# Reading a predicted antibody interface on a cellulose-binding domain

The target is a cellulose binding domain-containing protein from Streptomyces, and the binder is an antibody Fv.

Target sequence: MTGLTAGTAYTFAVYARDAAGNRSPRSAPVNITTEDTPGGTCSVVHRATNEWPGGFQGEIVIRNTGTTAVNGWTLAFAFADGQTITNMWGGTPTQTGADVRVAAASYTAGIPAGGSVTVGFIGSKGATNTAPTAFTLNGGTCAAA

Starting VH and VL: VH: QVQLQQPGTDLVKPGASVKLSCKASGYISSSSNFHWVKQRPGQGLEWIGNIYLLYGETNQNEKFKNKATLTVDKSSSTAYMHLSSLTSEDSAVYYCAIYRFPSTYWGQGTTLTVSS VL: DIVMTQSQKFMSTSVGDRVSVTCKASQNVKNFVAWYQQKPGQSPKALIYSASYRYSGVPDRFTGSGSGTDFTLTISDVQSEDLTEYFCEQLFKFPYTFGGGTKLEIK

Everything that follows about structure and binding, outcomes included, is computed and not measured at the bench. Residues are numbered sequentially along each chain.

## CDR-H2, CDR-H3 and the VL Ala69 contact

Our first variant combines VH Y52H/F101V, and it ranks worse than the starting template. In the template, VH Tyr52 in CDR-H2 rests against target Thr65. VH Phe101 in CDR-H3 sits against target Pro112 and Val117, while its backbone pairs with Ser116 and Thr118. The variant has no dependable modelled pose, so its contacts can't be read. Valine is smaller than phenylalanine and has no ring, so it probably fills that nonpolar spot less well, but the two changes aren't separated.

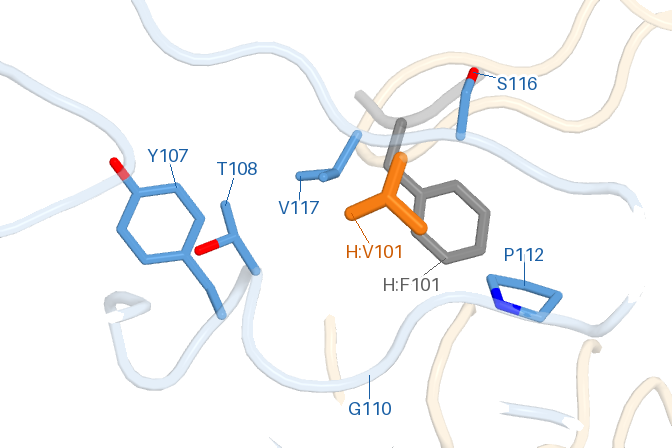
Close-up of VH F101V, with the old side chain gray, the new one orange and target residues, including Pro112 and Val117, blue. Here and below, any dashes link polar atoms that lie close in one sampled model; the discussion ignores those that don't recur across predictions.

Next, on the same template, come VH Y52H and VL F92N. This pair also underperforms in silico. VL Phe92, in CDR-L3, meets target Ala69 through a backbone-to-backbone hydrogen bond, which a side-chain change need not remove. Again there is no reliable pose to compare. Histidine at VH 52 is common to both variants, which makes it a suspect, though not a proven one.

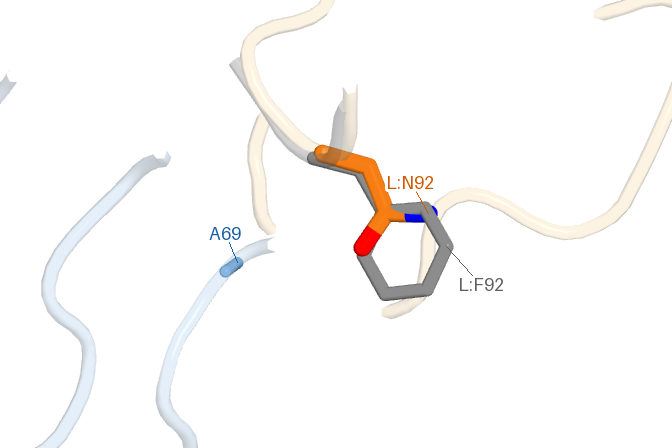
Close-up of VL F92N beside target Ala69.

Now the same two positions get different residues: VH Y52D with VL F92Y. This variant ranks better and becomes the template. Asp52 gives up the Thr65 contact and forms a salt bridge with target Arg63, a natural match of opposite charges. VL Tyr92 keeps the backbone bond to Ala69 and now also lies against it. Elsewhere, VH Asn33 touches Arg63, and VH Tyr55 hydrogen-bonds to the backbone of target Ala144. The gain belongs to the pair, since neither change is tested alone.

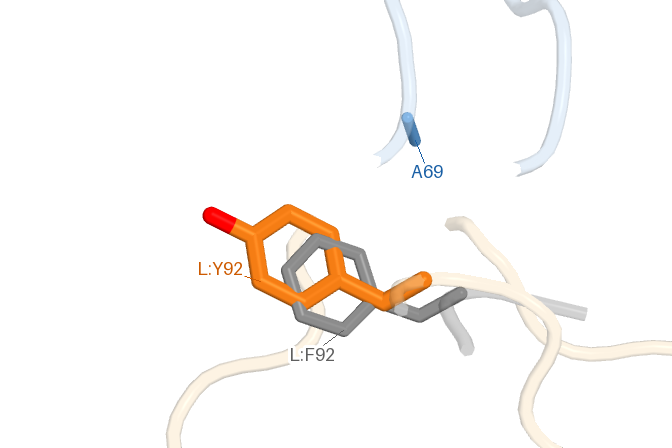
Close-up of VL F92Y beside target Ala69.

## CDR-H1 position 27 and the tip of CDR-H3

VH Y27M/P102L scores far below the template, which stays in place. Before the change, Tyr27 in CDR-H1 hydrogen-bonds to target Arg47 and rests on it, while Pro102 in CDR-H3 has no steady contact with the target. The variant yields no trustworthy pose. The contacts therefore don't explain so large a drop, or say which change causes it.

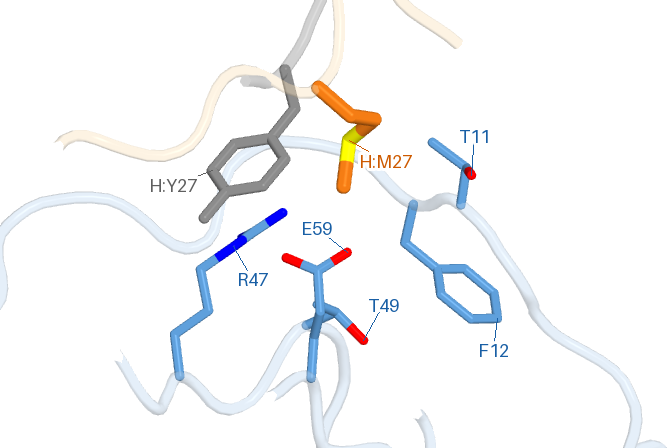
Close-up of VH Y27M laid onto the template's earlier pose, near target Arg47 and Glu59.

With VH Y27G and VL V33L, the outcome is predicted to be advantageous, and both changes are carried forward. This one is a puzzle. Gly27 has no side chain to speak of, and only grazes Arg47. VL residue 33, in CDR-L1, has no steady target contact as valine or as leucine. VH Arg100 gains contact with target Val61, but VH Ser29 loses its own contact there, and Asp52 no longer lies against Arg63. On balance, the contacts don't account for the improvement.

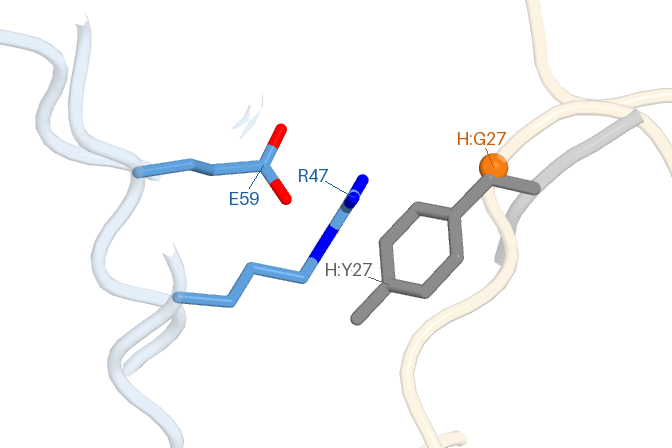
Close-up of VH Y27G near target Arg47 and Glu59.

In CDR-H3 we try VH R100E/P102F, and the pair is predicted to be strongly damaging. The template's Arg100 lies along target Val61 and Ser116, and Pro102 only grazes Tyr107 and Thr118. One change reverses a charge and the other adds a large aromatic ring. Without a reliable pose, we can't tell whether one of them, or the combination, is at fault.

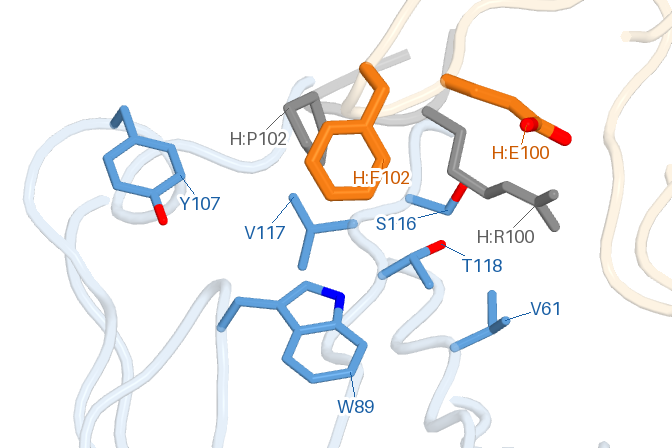
Close-up of VH R100E and P102F near target Val61, Tyr107, Ser116 and Thr118.

R100E returns in different company, as VH S29L/D52Y/R100E. This variant outperforms the template in silico and replaces it. Glu100 now hydrogen-bonds to target Ser116 and Thr118, plausibly because its carboxylate suits their hydroxyls. Tyr52 gives up the aspartate's salt bridge with Arg63, but bonds to the backbone of Thr65 and Gly66 and rests on Thr65 and Gly114. Leu29 merely brushes Arg63, while neighboring Ile28 gains contacts with Val45, Arg47 and Glu59. There are costs too: VH Ser31, VH Tyr55 and VL Tyr53 each lose a hydrogen bond. Three changes arrive together, so none earns the credit alone.

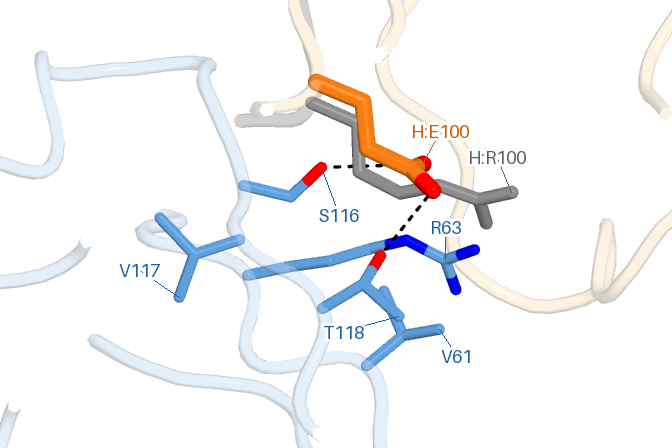
Close-up of VH R100E near target Val61, Arg63, Ser116 and Thr118.

## The nonpolar contacts of both chains

Ile28 itself changes next, in VH I28T/Y52H, and the result ranks far worse. In the template, Ile28 lies against target Val45, Arg47, Glu59 and Val61, and its backbone bonds to Arg63. Threonine is smaller and more polar, so it likely offers less nonpolar contact. But Tyr52, with its bonds to the Thr65 and Gly66 backbone, is replaced at the same time, and the variant has no dependable pose.

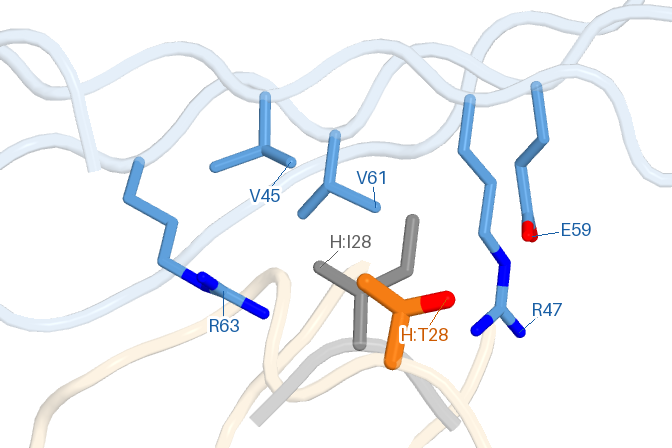
Close-up of VH I28T laid onto the template's earlier pose, near target Val45, Arg47, Glu59 and Val61.

VH F101L plus VL F32M is predicted to be harmful, though here the pose is readable. Leu101 keeps Pro112 and its backbone bonds to Ser116 and Thr118, but loses Val117. VL Met32, in CDR-L1, still touches Ala69, Gly110, Ile111 and Pro112, but not Asn71. VL Tyr49, Leu91 and Tyr92 gain contacts, while Ile28, Ser30 and Ser31 in VH lose some. Both changes remove an aromatic ring, which may be the shared cost.

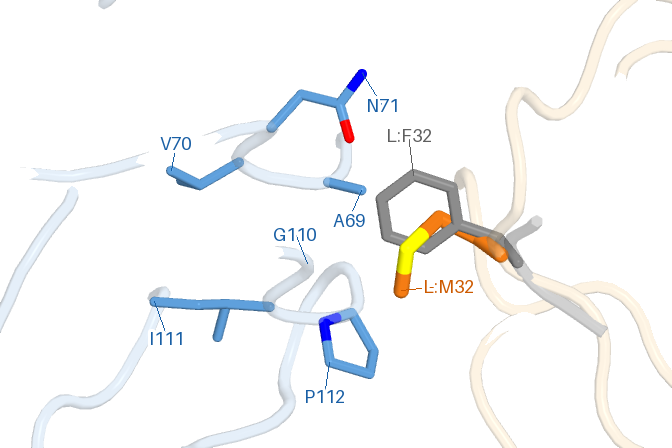
Close-up of VL F32M near target Ala69, Asn71, Gly110, Ile111 and Pro112.

What if the ring stays and gains a hydroxyl? VH F101Y, paired with VL L91Y, falls far below the template. VL Leu91, in CDR-L3, rests on the same Pro112 that Phe101 touches. Both new tyrosines are larger and more polar than the residues they replace, which may suit this nonpolar patch poorly. No reliable pose exists to test that idea, or to separate the two.

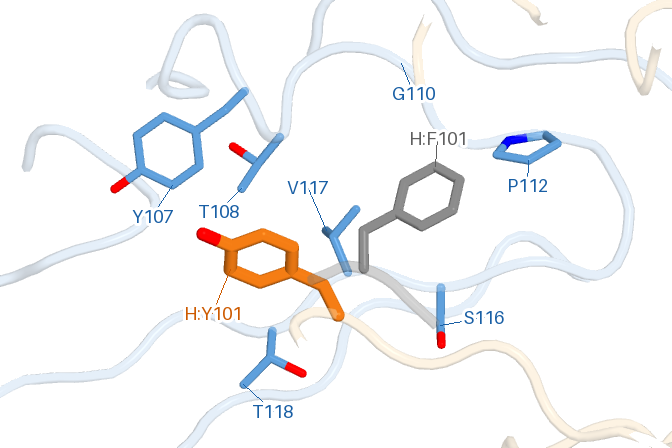
Close-up of VH F101Y laid onto the template's earlier pose, near target Pro112, Ser116, Val117 and Thr118.

## CDR-H1 against the strands, and back to CDR-H3

VH G27L/Y55I is next, and it does far worse in the predictions. Leu27 does gain contact with Arg47, but Ile28 loses Val45, Arg47 and Val61. In CDR-H2, Tyr55 only skims target Ala143, and Ile55 has no steady contact at all. VL Leu91 and Tyr92 even gain backbone bonds. That mixed picture doesn't explain the size of the drop.

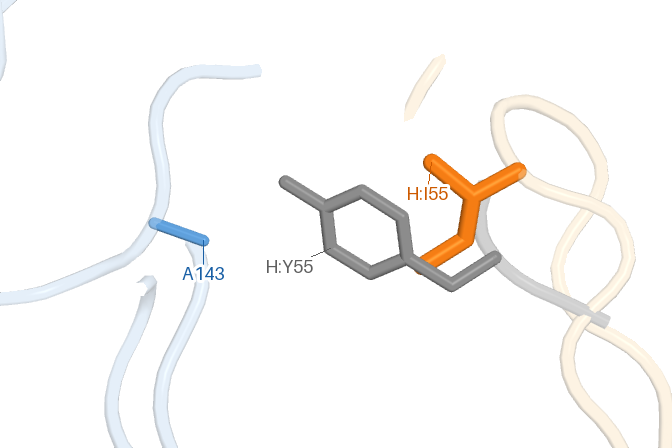
Close-up of VH Y55I near target Ala143.

Tyrosine comes back at position 27 in VH G27Y/N33Q, yet this variant also ranks far worse. Tyr27 recovers its hydrogen bond to Arg47, Leu29 reaches Val45 and Val61, and the Ser31 backbone bonds to Arg63, although Ile28 loses contacts. The clear loss is at position 33: Asn33 hydrogen-bonds to the backbone of target Gly114, while Gln33 only touches that residue. The longer side chain probably fits less well there.

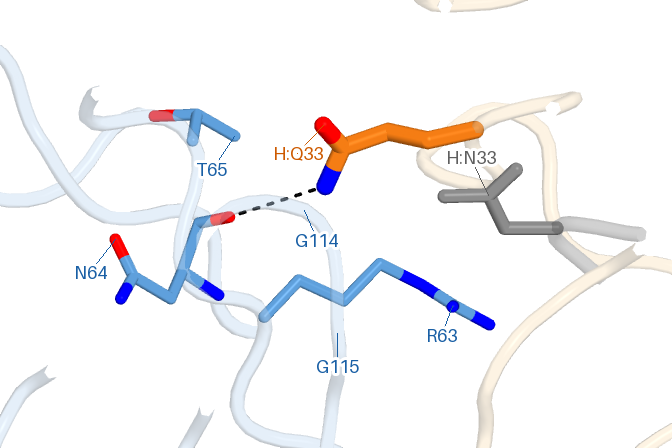
Close-up of VH N33Q near target Arg63, Thr65 and Gly114.

Keep G27Y, leave Asn33 alone and add P102F: VH G27Y/P102F scores above the template and takes its place. Tyr27 again bonds to Arg47 and rests on it, and Phe102 settles against Thr118. The whole pose shifts, with Leu29 meeting Val61, Ser31 bonding to Arg63 through its backbone, and Tyr52 reaching Arg63, while Ile28 gives up its contacts with Val45, Arg47 and Glu59. Tyrosine's polar, aromatic side chain plausibly suits Arg47. And since G27Y is in the previous variant too, that change alone is unlikely to be what sinks it.

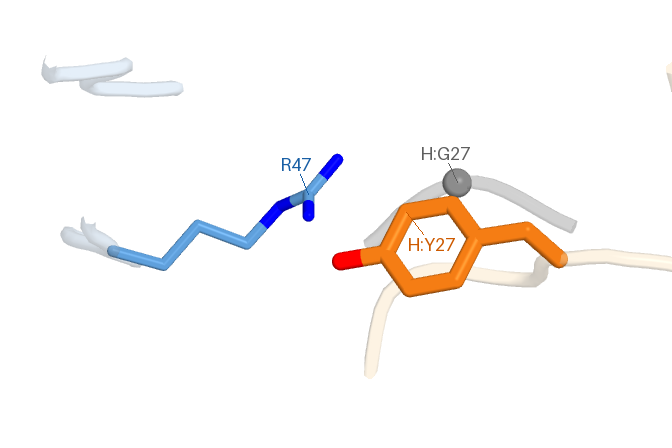
Close-up of VH G27Y beside target Arg47.

VH L54Y with VL Y92R is predicted to be severely damaging. In the template, Leu54 in CDR-H2 lies against target Ala145, and VL Tyr92 covers Thr68 and Ala69 while its backbone pairs with Ala69. Arginine brings a positive charge to a spot lined by small, uncharged residues, a likely mismatch. The variant's pose isn't reliable, and L54Y may contribute as well.

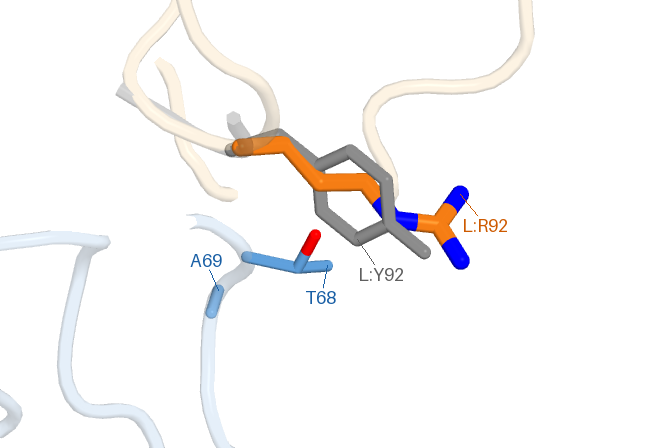
Close-up of VL Y92R laid onto the template's earlier pose, near target Thr68 and Ala69.

Arginine also appears in VH F101L with VL Y96R, and this variant lands far below the template. VL Tyr96 hydrogen-bonds to the backbone of target Ala113 and rests on it; Arg96 barely reaches it. Leu101 keeps Thr108, Val117 and a backbone bond to Ser116, but loses Thr118. Nearby, Tyr99 and Glu100 each lose a hydrogen bond, and Phe102 swaps Thr118 for Tyr107 and Thr108. Losing Tyr96's contacts is a reasonable suspect, with F101L possibly adding to it.

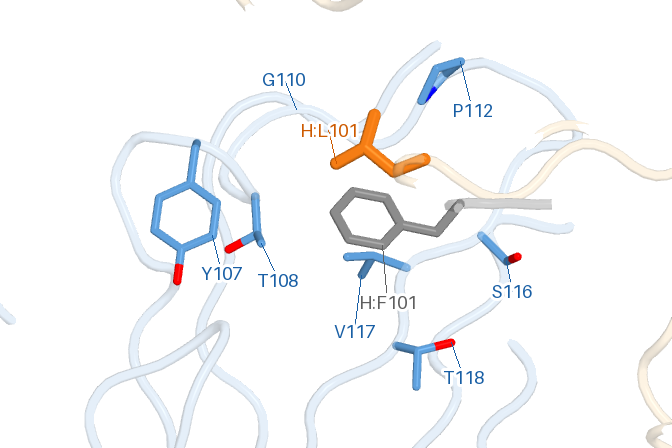
Close-up of VH F101L near target Thr108, Ser116, Val117 and Thr118.

VH S32P/F101Y also ranks far worse. Ser32, in CDR-H1, only grazes Arg63, so it has little direct contact to lose. Phe101 sits against Thr108, Val117 and Thr118. As before, the added hydroxyl may suit these surroundings poorly, but there is no dependable pose, and proline could disturb CDR-H1 by its rigidity.

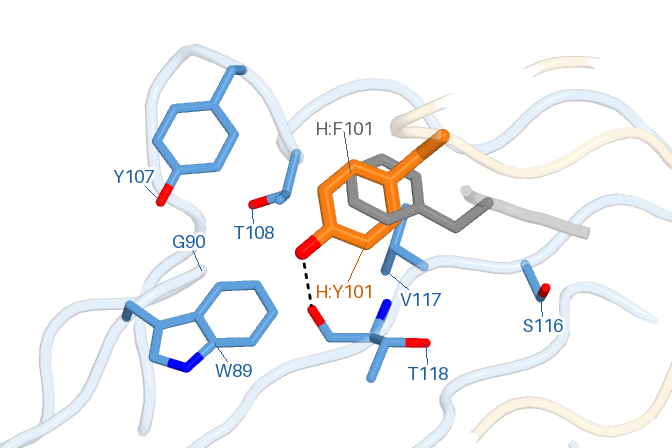
Close-up of VH F101Y near target Thr108, Ser116, Val117 and Thr118.

The best design overall is therefore the G27Y/P102F variant, predicted to rank far better than the start. Against that start it carries VH S29L/R100E/P102F and VL V33L/F92Y; VH positions 27 and 52 are tyrosine again.

Final VH and VL: VH: QVQLQQPGTDLVKPGASVKLSCKASGYILSSSNFHWVKQRPGQGLEWIGNIYLLYGETNQNEKFKNKATLTVDKSSSTAYMHLSSLTSEDSAVYYCAIYEFFSTYWGQGTTLTVSS VL: DIVMTQSQKFMSTSVGDRVSVTCKASQNVKNFLAWYQQKPGQSPKALIYSASYRYSGVPDRFTGSGSGTDFTLTISDVQSEDLTEYFCEQLYKFPYTFGGGTKLEIK

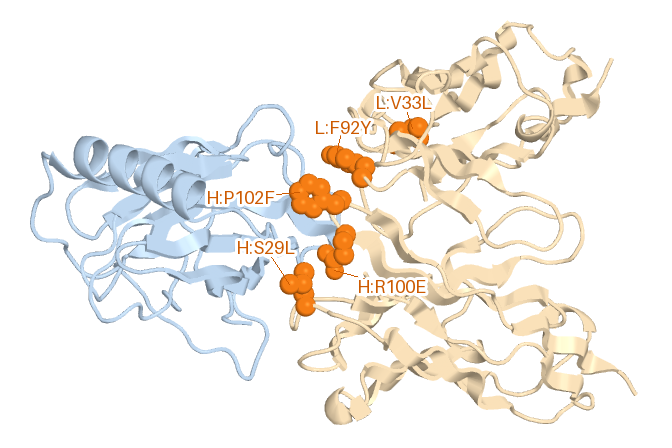
The whole final complex, with the target pale blue, the binder pale orange, and the side chains that differ from the start shown as orange spheres.

## What this target wants from a binder

The predictions favor an aromatic, nonpolar residue at VH 101, against Thr108, Val117 and Thr118. Valine, leucine and tyrosine all appear there only in losing variants, always with a partner change. VL Phe32 and Leu91 serve the nonpolar area around Pro112, and are best left alone.

Arg63 and Ser116 favor a negative, hydrogen-bonding partner: in the final model, Glu100 reaches both. Its value depends on context, since R100E also appears in a losing pair.

At VH 52, tyrosine and aspartate both occur in improved designs, while every variant with histidine loses. At VH 27, tyrosine suits Arg47, yet glycine is tolerated in one template, so this contact helps without being essential. Asn33 looks worth keeping for its bond to Gly114.

On the light chain, the predictions favor tyrosine at 92, by Thr68 and Ala69, and at 96, by Ala113. Avoid arginine at either position. Most of these changes are tested in company, so treat each lesson as a strong hint, not a rule.